# Side-chain replacements in a nanobody against a Bacillus group-specific protein

The starting design is a 116-residue nanobody (VHH) set against a largely helical group-specific protein from Bacillus. All structures and binding effects are computed, and none is measured.

Target sequence: MPKKKIEDFLTDSEKEELIENYKCLREARTKREANHFGEVVNHLLNKAKKRIIEDAGIPDENAATIQTKRKALF

Starting nanobody: EVQLVESGGGLVQAGGSLRLSCAASGSISDILDVGWYRQAPGKQRVVVASIFINGSLEYSNSVKGRFTISRDNAKNTVYLQMNSLKPEDTAVYYCWLFKYPFDAYWGQGTQVTVSS

Backbone model:
């Protein structure tokens, strides 16, 4: 089982964008298309990583309860 | 699903080098990206290096020129070569894997301690 579902850290629009651009990347016929779709996928992945790894973390683990809930997903 | 196991951490003097390894097993298809993040005591987690599905590499500014991420697909292993280590690199290092569409995995971490 995955330790985390990144869908919890992407908006509905971002999830649809990831799926569509990954599909387009796999089906790309030109370098220009592949570069475009790959860059969109990478950008979305960087957003997800920031939210899951960096923004979910508070250096002091006794921070406010709401912040603790986001950190506990790790 | 996917299991990730880090190794290669340890105690090293400033200026030294270490190579971290991350062995992946399980269902390792459709990988969107893999990478390393670290957490120092009392600090937030920081992504240090990534390999994306298209082969692009990204590094945090604090490690550019000193760290190199690489991958051996035959061994399902991701590496982090860490050179010119500094005391501020002291942290637990975790490898990370995103599997399409929405699954995230990370390992148990490996401690890196850099003494002055």
């Amino acid at each position: 089982m995955p330790k985390k579902k990144i869908e919890d850290f992407l908006t509905d629009s971002e999830k649809e964008e990831l799926i569509e651009n990954y599909k387009c990347l796999r089906e790309a016929r030109t370098k220009r298309e592949a570069n475009h779709f790959g860059e969109v996928v990478n950008h979305l992945l960087n957003k997800a990583k920031k939210r899951i790894i960096e923004d979910a973390g508070i250096p002091d683990e006794n921070a406010a309860t709401i912040q603790t809930k986001r950190k506990a997903l790790f | 699903e996917v299991q990730l196991v880090e190794s290669g951490g340890g105690l090293v003097q400033a200026g030294g080098s270490l190579r971290l390894s991350c062995a992946a097993s399980g269902s390792i298809s459709d990988i969107l990206d893999v990478g390393w993040y670290r957490q120092a005591p009392g600090k937030q987690r920081v992504v240090v290096a990534s390999i994306f599905i298209n082969g692009s590499l990204e590094y945090s500014n604090s490690v550019k020129g000193r760290f190199t991420i690489s991958r051996d697909n035959a061994k399902n292993t991701v590496y982090l070569q860490m050179n010119s280590l500094k005391p501020e690199d002291t942290a637990v290092y975790y490898c990370w894997l995103f599997k399409y569409p929405f699954d995230a995995y990370w390992g148990q971490g490996t401690q890196v301690t850099v003494s002055s």

Numbering is sequential along each chain and follows no antibody scheme. The nanobody's CDR1 and CDR2 loops meet target Y22, R26 and the helix running from N42 to K49. CDR3 reaches target I6, L18 and I19 and follows the target's N-terminus, while framework residues cover target I53. Each round modifies the baseline, the best design so far.

## Round 1: D33→W + N54→K + F102→A

Binder D33 (CDR1) forms a salt bridge with target K49, and binder N54 (CDR2) hydrogen-bonds to target N42. Binder F102 (CDR3) lies against target I6, E7, K15, L18 and I19.

The variant ranks far lower and has no reliable pose. Losing a charge pair and a buried ring together probably removes too much support.

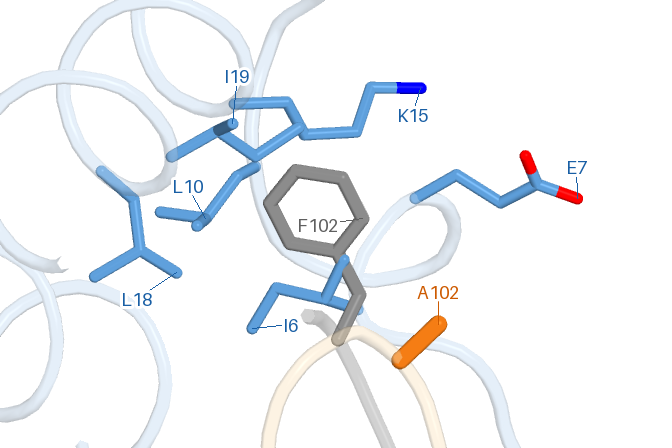
F102→A beside target I6, L18 and I19, with the old side chain gray, the new one orange and target residues blue. Dashes in these pictures mark polar contacts in a single prediction; the discussion ignores those that don't recur across predictions.

## Round 2: F52→N + I53→R

In CDR2, binder F52 rests on target N42, L45 and N46, and binder I53 on target Y22.

This is a poorer predicted binder, and its placement is uncertain. Both replacements remove hydrophobic surface, and arginine may be unwelcome on a face bearing target R26 and K49.

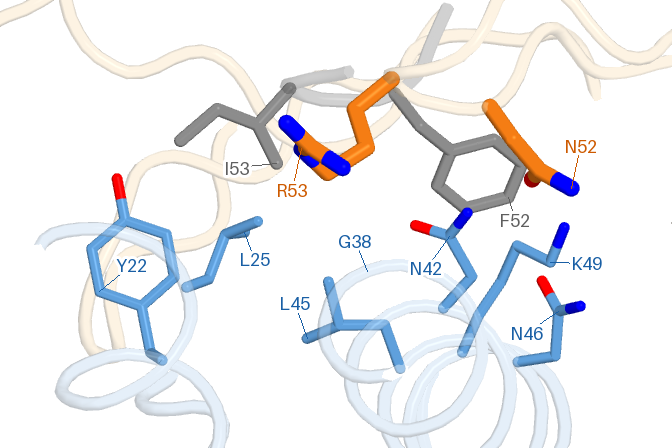
F52→N + I53→R with target Y22, N42, L45 and N46.

## Round 3: L32→F + F98→Y + Y105→I

Binder L32 (CDR1) touches target Y22 and L45. In CDR3, F98 sits among target I6, L45, K49 and I52, and Y105 meets target P2.

Predicted affinity decreases sharply, with no dependable pose. An added hydroxyl at binder position 98 may be costly to bury, although the other replacements could contribute.

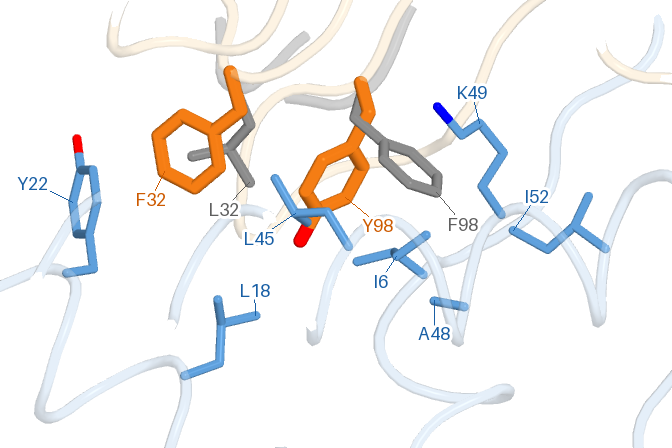
F98→Y + L32→F with target I6, Y22, L45 and I52.

## Round 4: D30→E + F102→P

Binder D30 (CDR1) pairs with target R26 and hydrogen-bonds to target Y22. Besides its ring contacts, binder F102 shares a backbone hydrogen bond with target I6.

The variant is expected to be a much weaker binder and cannot be placed with confidence. Glutamate keeps the charge, so suspicion falls on proline, which lacks both an aromatic ring and a backbone NH.

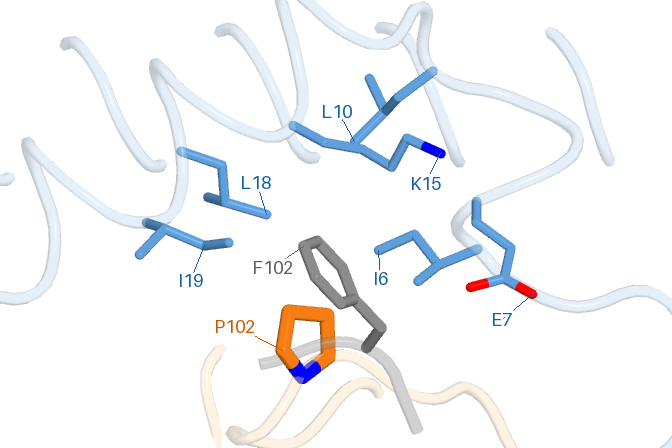
F102→P with target I6, K15, L18 and I19.

## Round 5: F98→P + D103→T + A104→N

Within CDR3, F98 covers target I6 and L45, D103 pairs with target K5, and the A104 backbone bonds to target K3 and K4.

The design ranks far below the baseline, without a settled pose. Proline may distort the loop and leave a hydrophobic gap, but its effect is not isolated.

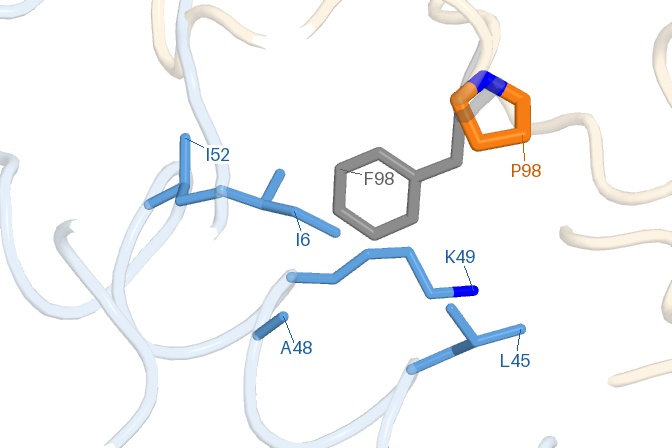
F98→P, overlaid on the earlier design's pose, with target I6, L45 and I52.

## Round 6: F52→N + Y100→F + A104→D

Binder F52 contacts target N42, L45 and N46. Binder Y100 (CDR3) leans on target Y22, and binder A104 runs alongside target K3 and K4.

Predicted affinity increases, and this variant becomes the baseline. The pose shifts: binder N52 hydrogen-bonds to target K49, F100 reaches target L18, I19 and Y22, and D104 bonds to the backbone of target I6. Binder I53 gains contacts with target V41 and N42, while the F102 backbone bond and D103 salt bridge disappear.

Polar groups at 52 and 104 plausibly suit the new arrangement. F52→N also appears in round 2, suggesting that its companion replacements matter.

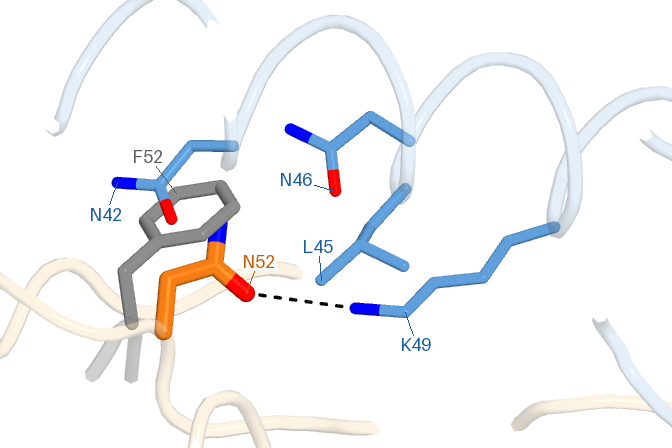
F52→N with target N42, L45, N46 and K49.

## Round 7: F100→Y + D104→E

Binder F100 touches target L18, I19 and Y22, while binder D104 contacts target K5 and bonds to the target I6 backbone.

The result is a much better predicted binder, and both replacements are carried forward. The restored Y100 lies against target I19 and Y22, E104 keeps its predecessor's partners, and framework Q44 gains a hydrogen bond to target D55. Glutamate's extra reach may ease the fit, but such modest contact changes do not explain so large a gain.

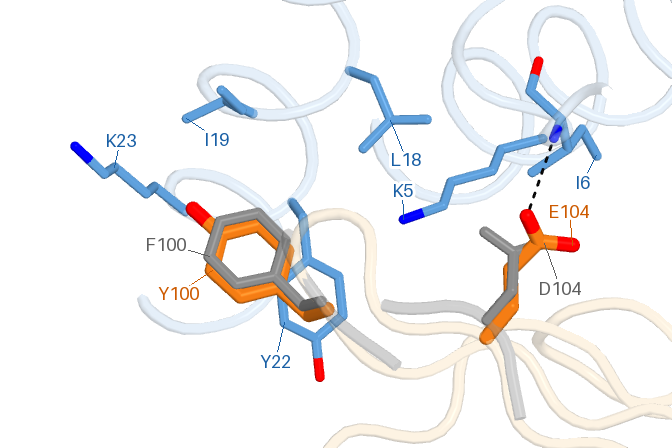
F100→Y + D104→E with target K5, I6, I19 and Y22.

## Round 8: D30→N + D33→Y + Y100→D

Binder D30 and D33 pair with target R26 and K49, respectively, and binder Y100 covers target I19 and Y22.

Predicted affinity decreases steeply, and no trustworthy pose emerges. The likely costs are the loss of CDR1's salt bridges and a carboxylate facing a hydrophobic patch.

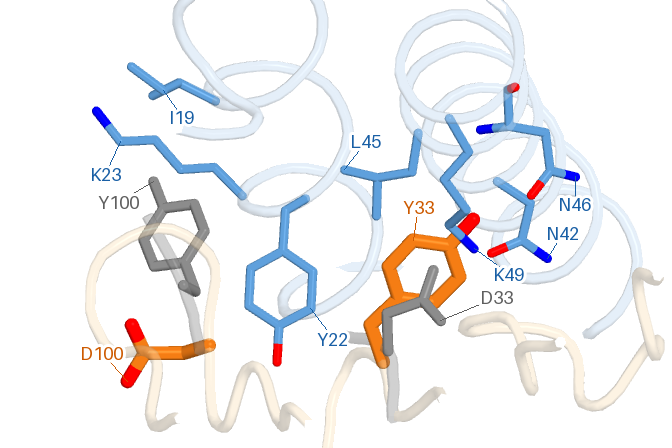
D33→Y + Y100→D, overlaid on the earlier design's pose, with target I19, Y22 and K49.

## Round 9: N52→D + P101→G + E104→S

In the baseline, binder N52 hydrogen-bonds to target N46, P101 (CDR3) only grazes target L18, and E104 bonds to the target I6 backbone.

A much weaker binder is expected, with its position unresolved. Glycine may loosen CDR3, and serine may be too short to replace glutamate's bond.

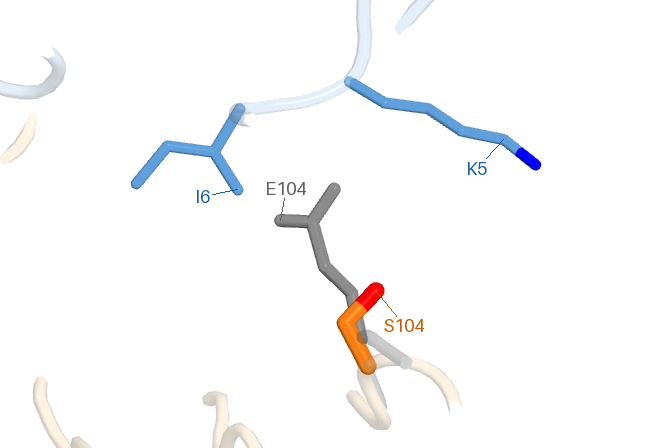
E104→S, overlaid on the earlier design's pose, with target K5 and I6.

## Round 10: D33→G + Y100→I

Binder D33 touches target L45 and pairs with target K49, while binder Y100 rests on target I19 and Y22.

This variant ranks far lower. Binder G33 makes no lasting contact, I100 retains only target Y22, and W96 loses target I6. New CDR2 contacts with target G38, K49 and L73 apparently cannot offset the missing salt bridge and ring.

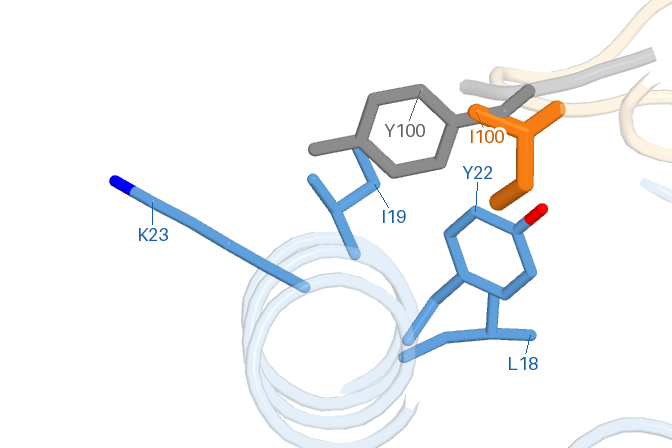
Y100→I with target L18, I19, Y22 and K23.

## Round 11: S50→D + F98→L

Binder S50 (CDR2) hydrogen-bonds to target K49, and binder F98 contacts target I6 and L45.

Predicted affinity is essentially unchanged, so the baseline stays. Binder D50 forms a salt bridge with target K49, while L98 keeps target L45 but loses I6. Nearby contacts are both gained and lost. The added charge pair may balance the reduced packing, or both replacements may be neutral.

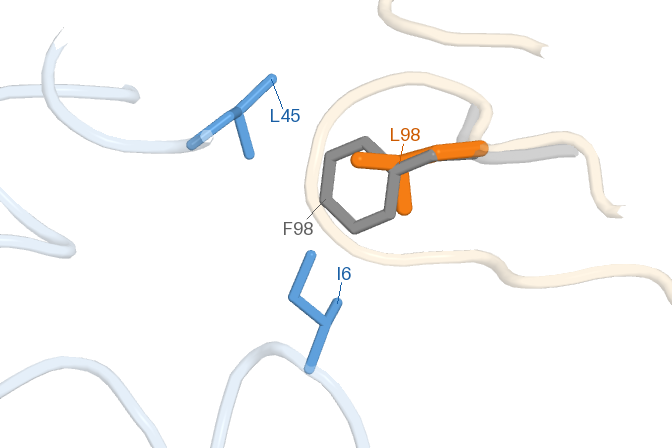
F98→L with target I6 and L45.

## Round 12: L32→F + N52→R + I53→T

Binder L32 and I53 both touch target Y22 and V41, with I53 also reaching target L25. Binder N52 sits by target N42 and N46.

The variant is a poorer predicted binder. In a shifted pose, binder F32 adds target L18, and R52 hydrogen-bonds to target N42 and N46 but approaches the positive target K49. Binder T53 only brushes its neighbors. Repulsion and thinner packing may outweigh the gains, which include backbone bonds to target T65 and Q67.

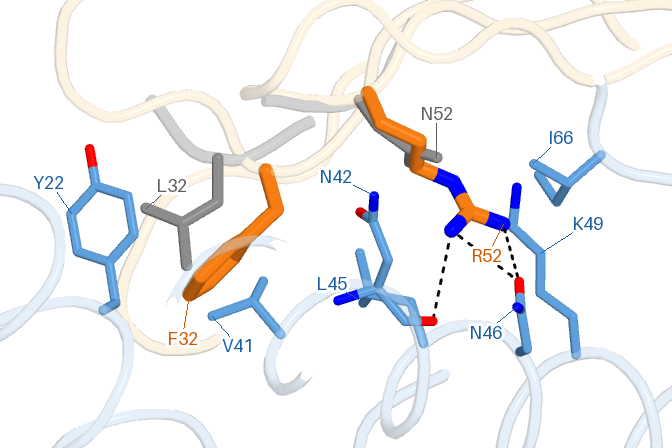
N52→R + L32→F with target Y22, N42, N46 and K49.

## Round 13: D33→S + Y100→R + F102→I

Binder D33 pairs with target K49, while the rings of binder Y100 and F102 cover target L18, I19 and Y22 between them.

Predicted affinity decreases greatly, and the pose is undetermined. Removing both rings along with the salt bridge probably weakens several anchors at once.

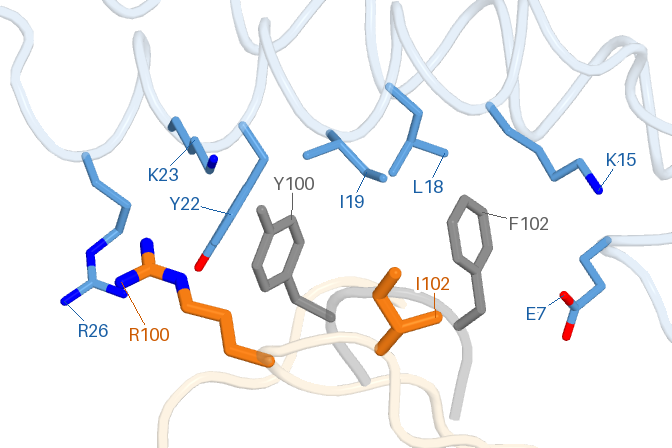
F102→I + Y100→R, overlaid on the earlier design's pose, with target L18, I19 and Y22.

## Round 14: N52→Y + F102→P

Binder N52 contacts target N42 and N46, and binder F102 lies against target E7, K15, L18 and I19.

The design ranks much lower and adopts a different pose. Binder Y52 moves to target I19, Y22, K23 and R26, and P102 to target I66 and T68. Together with rounds 1, 4 and 13, this suggests that F102 helps hold the nanobody in place.

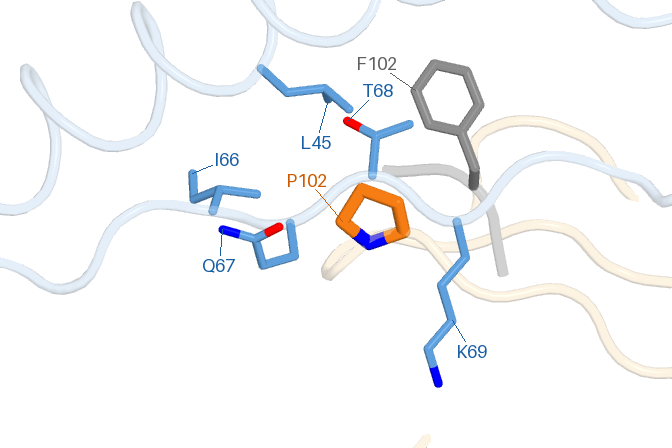
F102→P, with the old binder overlaid on the new pose, beside target I66 and T68.

## Round 15: D30→T + N52→W + N54→S

Binder D30 engages target Y22 and R26, N52 bonds to target N46, and N54 skims target N35 and G38.

The outcome is a far poorer predicted binder with no secure placement. Tryptophan may crowd the helix in this pose, though its effect cannot be separated from the others.

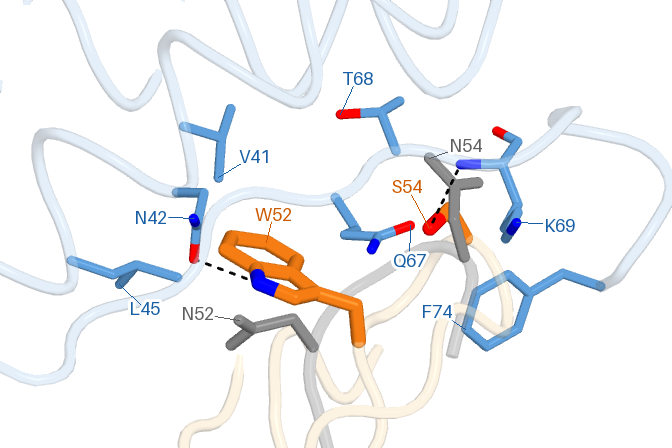
N52→W + N54→S with target V41, N42 and L45.

## Round 16: D30→G + L32→I + I53→M

Binder D30 bonds to target Y22 and R26, while binder L32 and I53 share the patch around target Y22 and V41.

The variant ranks about level with the baseline, which is retained. Binder G30 gives up its polar bonds, but I32 adds target L45, M53 adds target G38, and N54 hydrogen-bonds to target N42. Either the salt bridge to target R26 contributes little or these gains compensate.

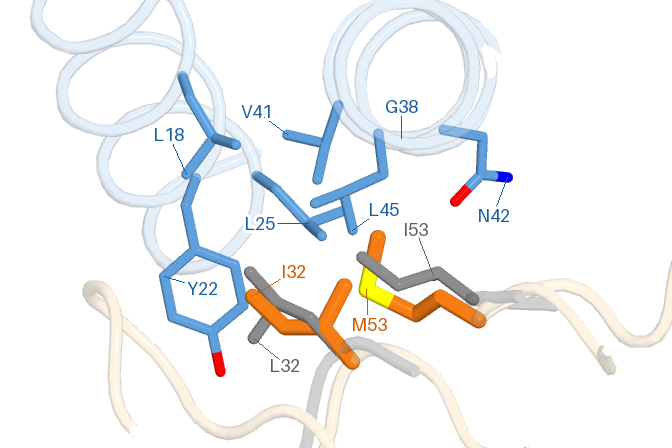
I53→M + L32→I with target Y22, L25, V41 and L45.

## The final design and what the target favors

The best design comes from round 7 and differs from the start by F52→N + A104→E. It ranks far higher than the start, and its interface is predicted with confidence.

Final nanobody: EVQLVESGGGLVQAGGSLRLSCAASGSISDILDVGWYRQAPGKQRVVVASININGSLEYSNSVKGRFTISRDNAKNTVYLQMNSLKPEDTAVYYCWLFKYPFDEYWGQGTQVTVSS

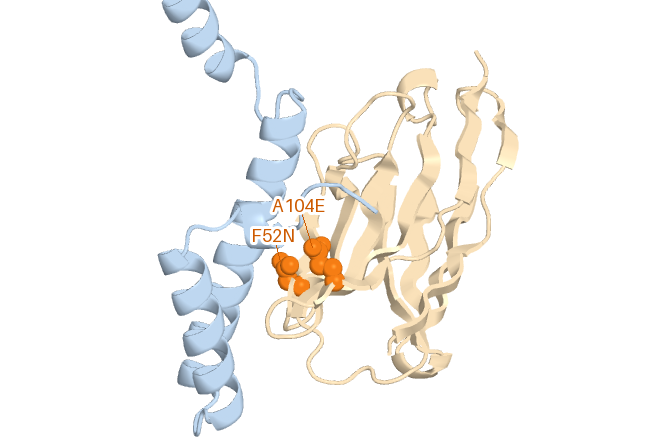
The final complex, with the target pale blue, the binder pale orange and side chains that differ from the start as orange spheres.

The predictions favor aromatic rings at binder positions 100 and 102, covering target L18, I19 and Y22. Hydrophobic side chains suit binder positions 32 and 53, near target Y22 and V41, and position 98, over target L45. Binder W96 and framework V46 and V47 extend the packing toward target I6, K49 and I53.

Among polar contacts, the predictions favor binder D33 opposite target K49, a compact N52 beside target N42 and N46, and E104 at the target I6 backbone. Binder positions 30 and 50 appear more adaptable.

Designs rank lower when they lose D33 or F102, or carry a non-aromatic residue at 100, proline at 98 or arginine at 52 or 53. The same holds for replacing N52 with tyrosine or tryptophan. Every round combines replacements, so these individual preferences remain inferences.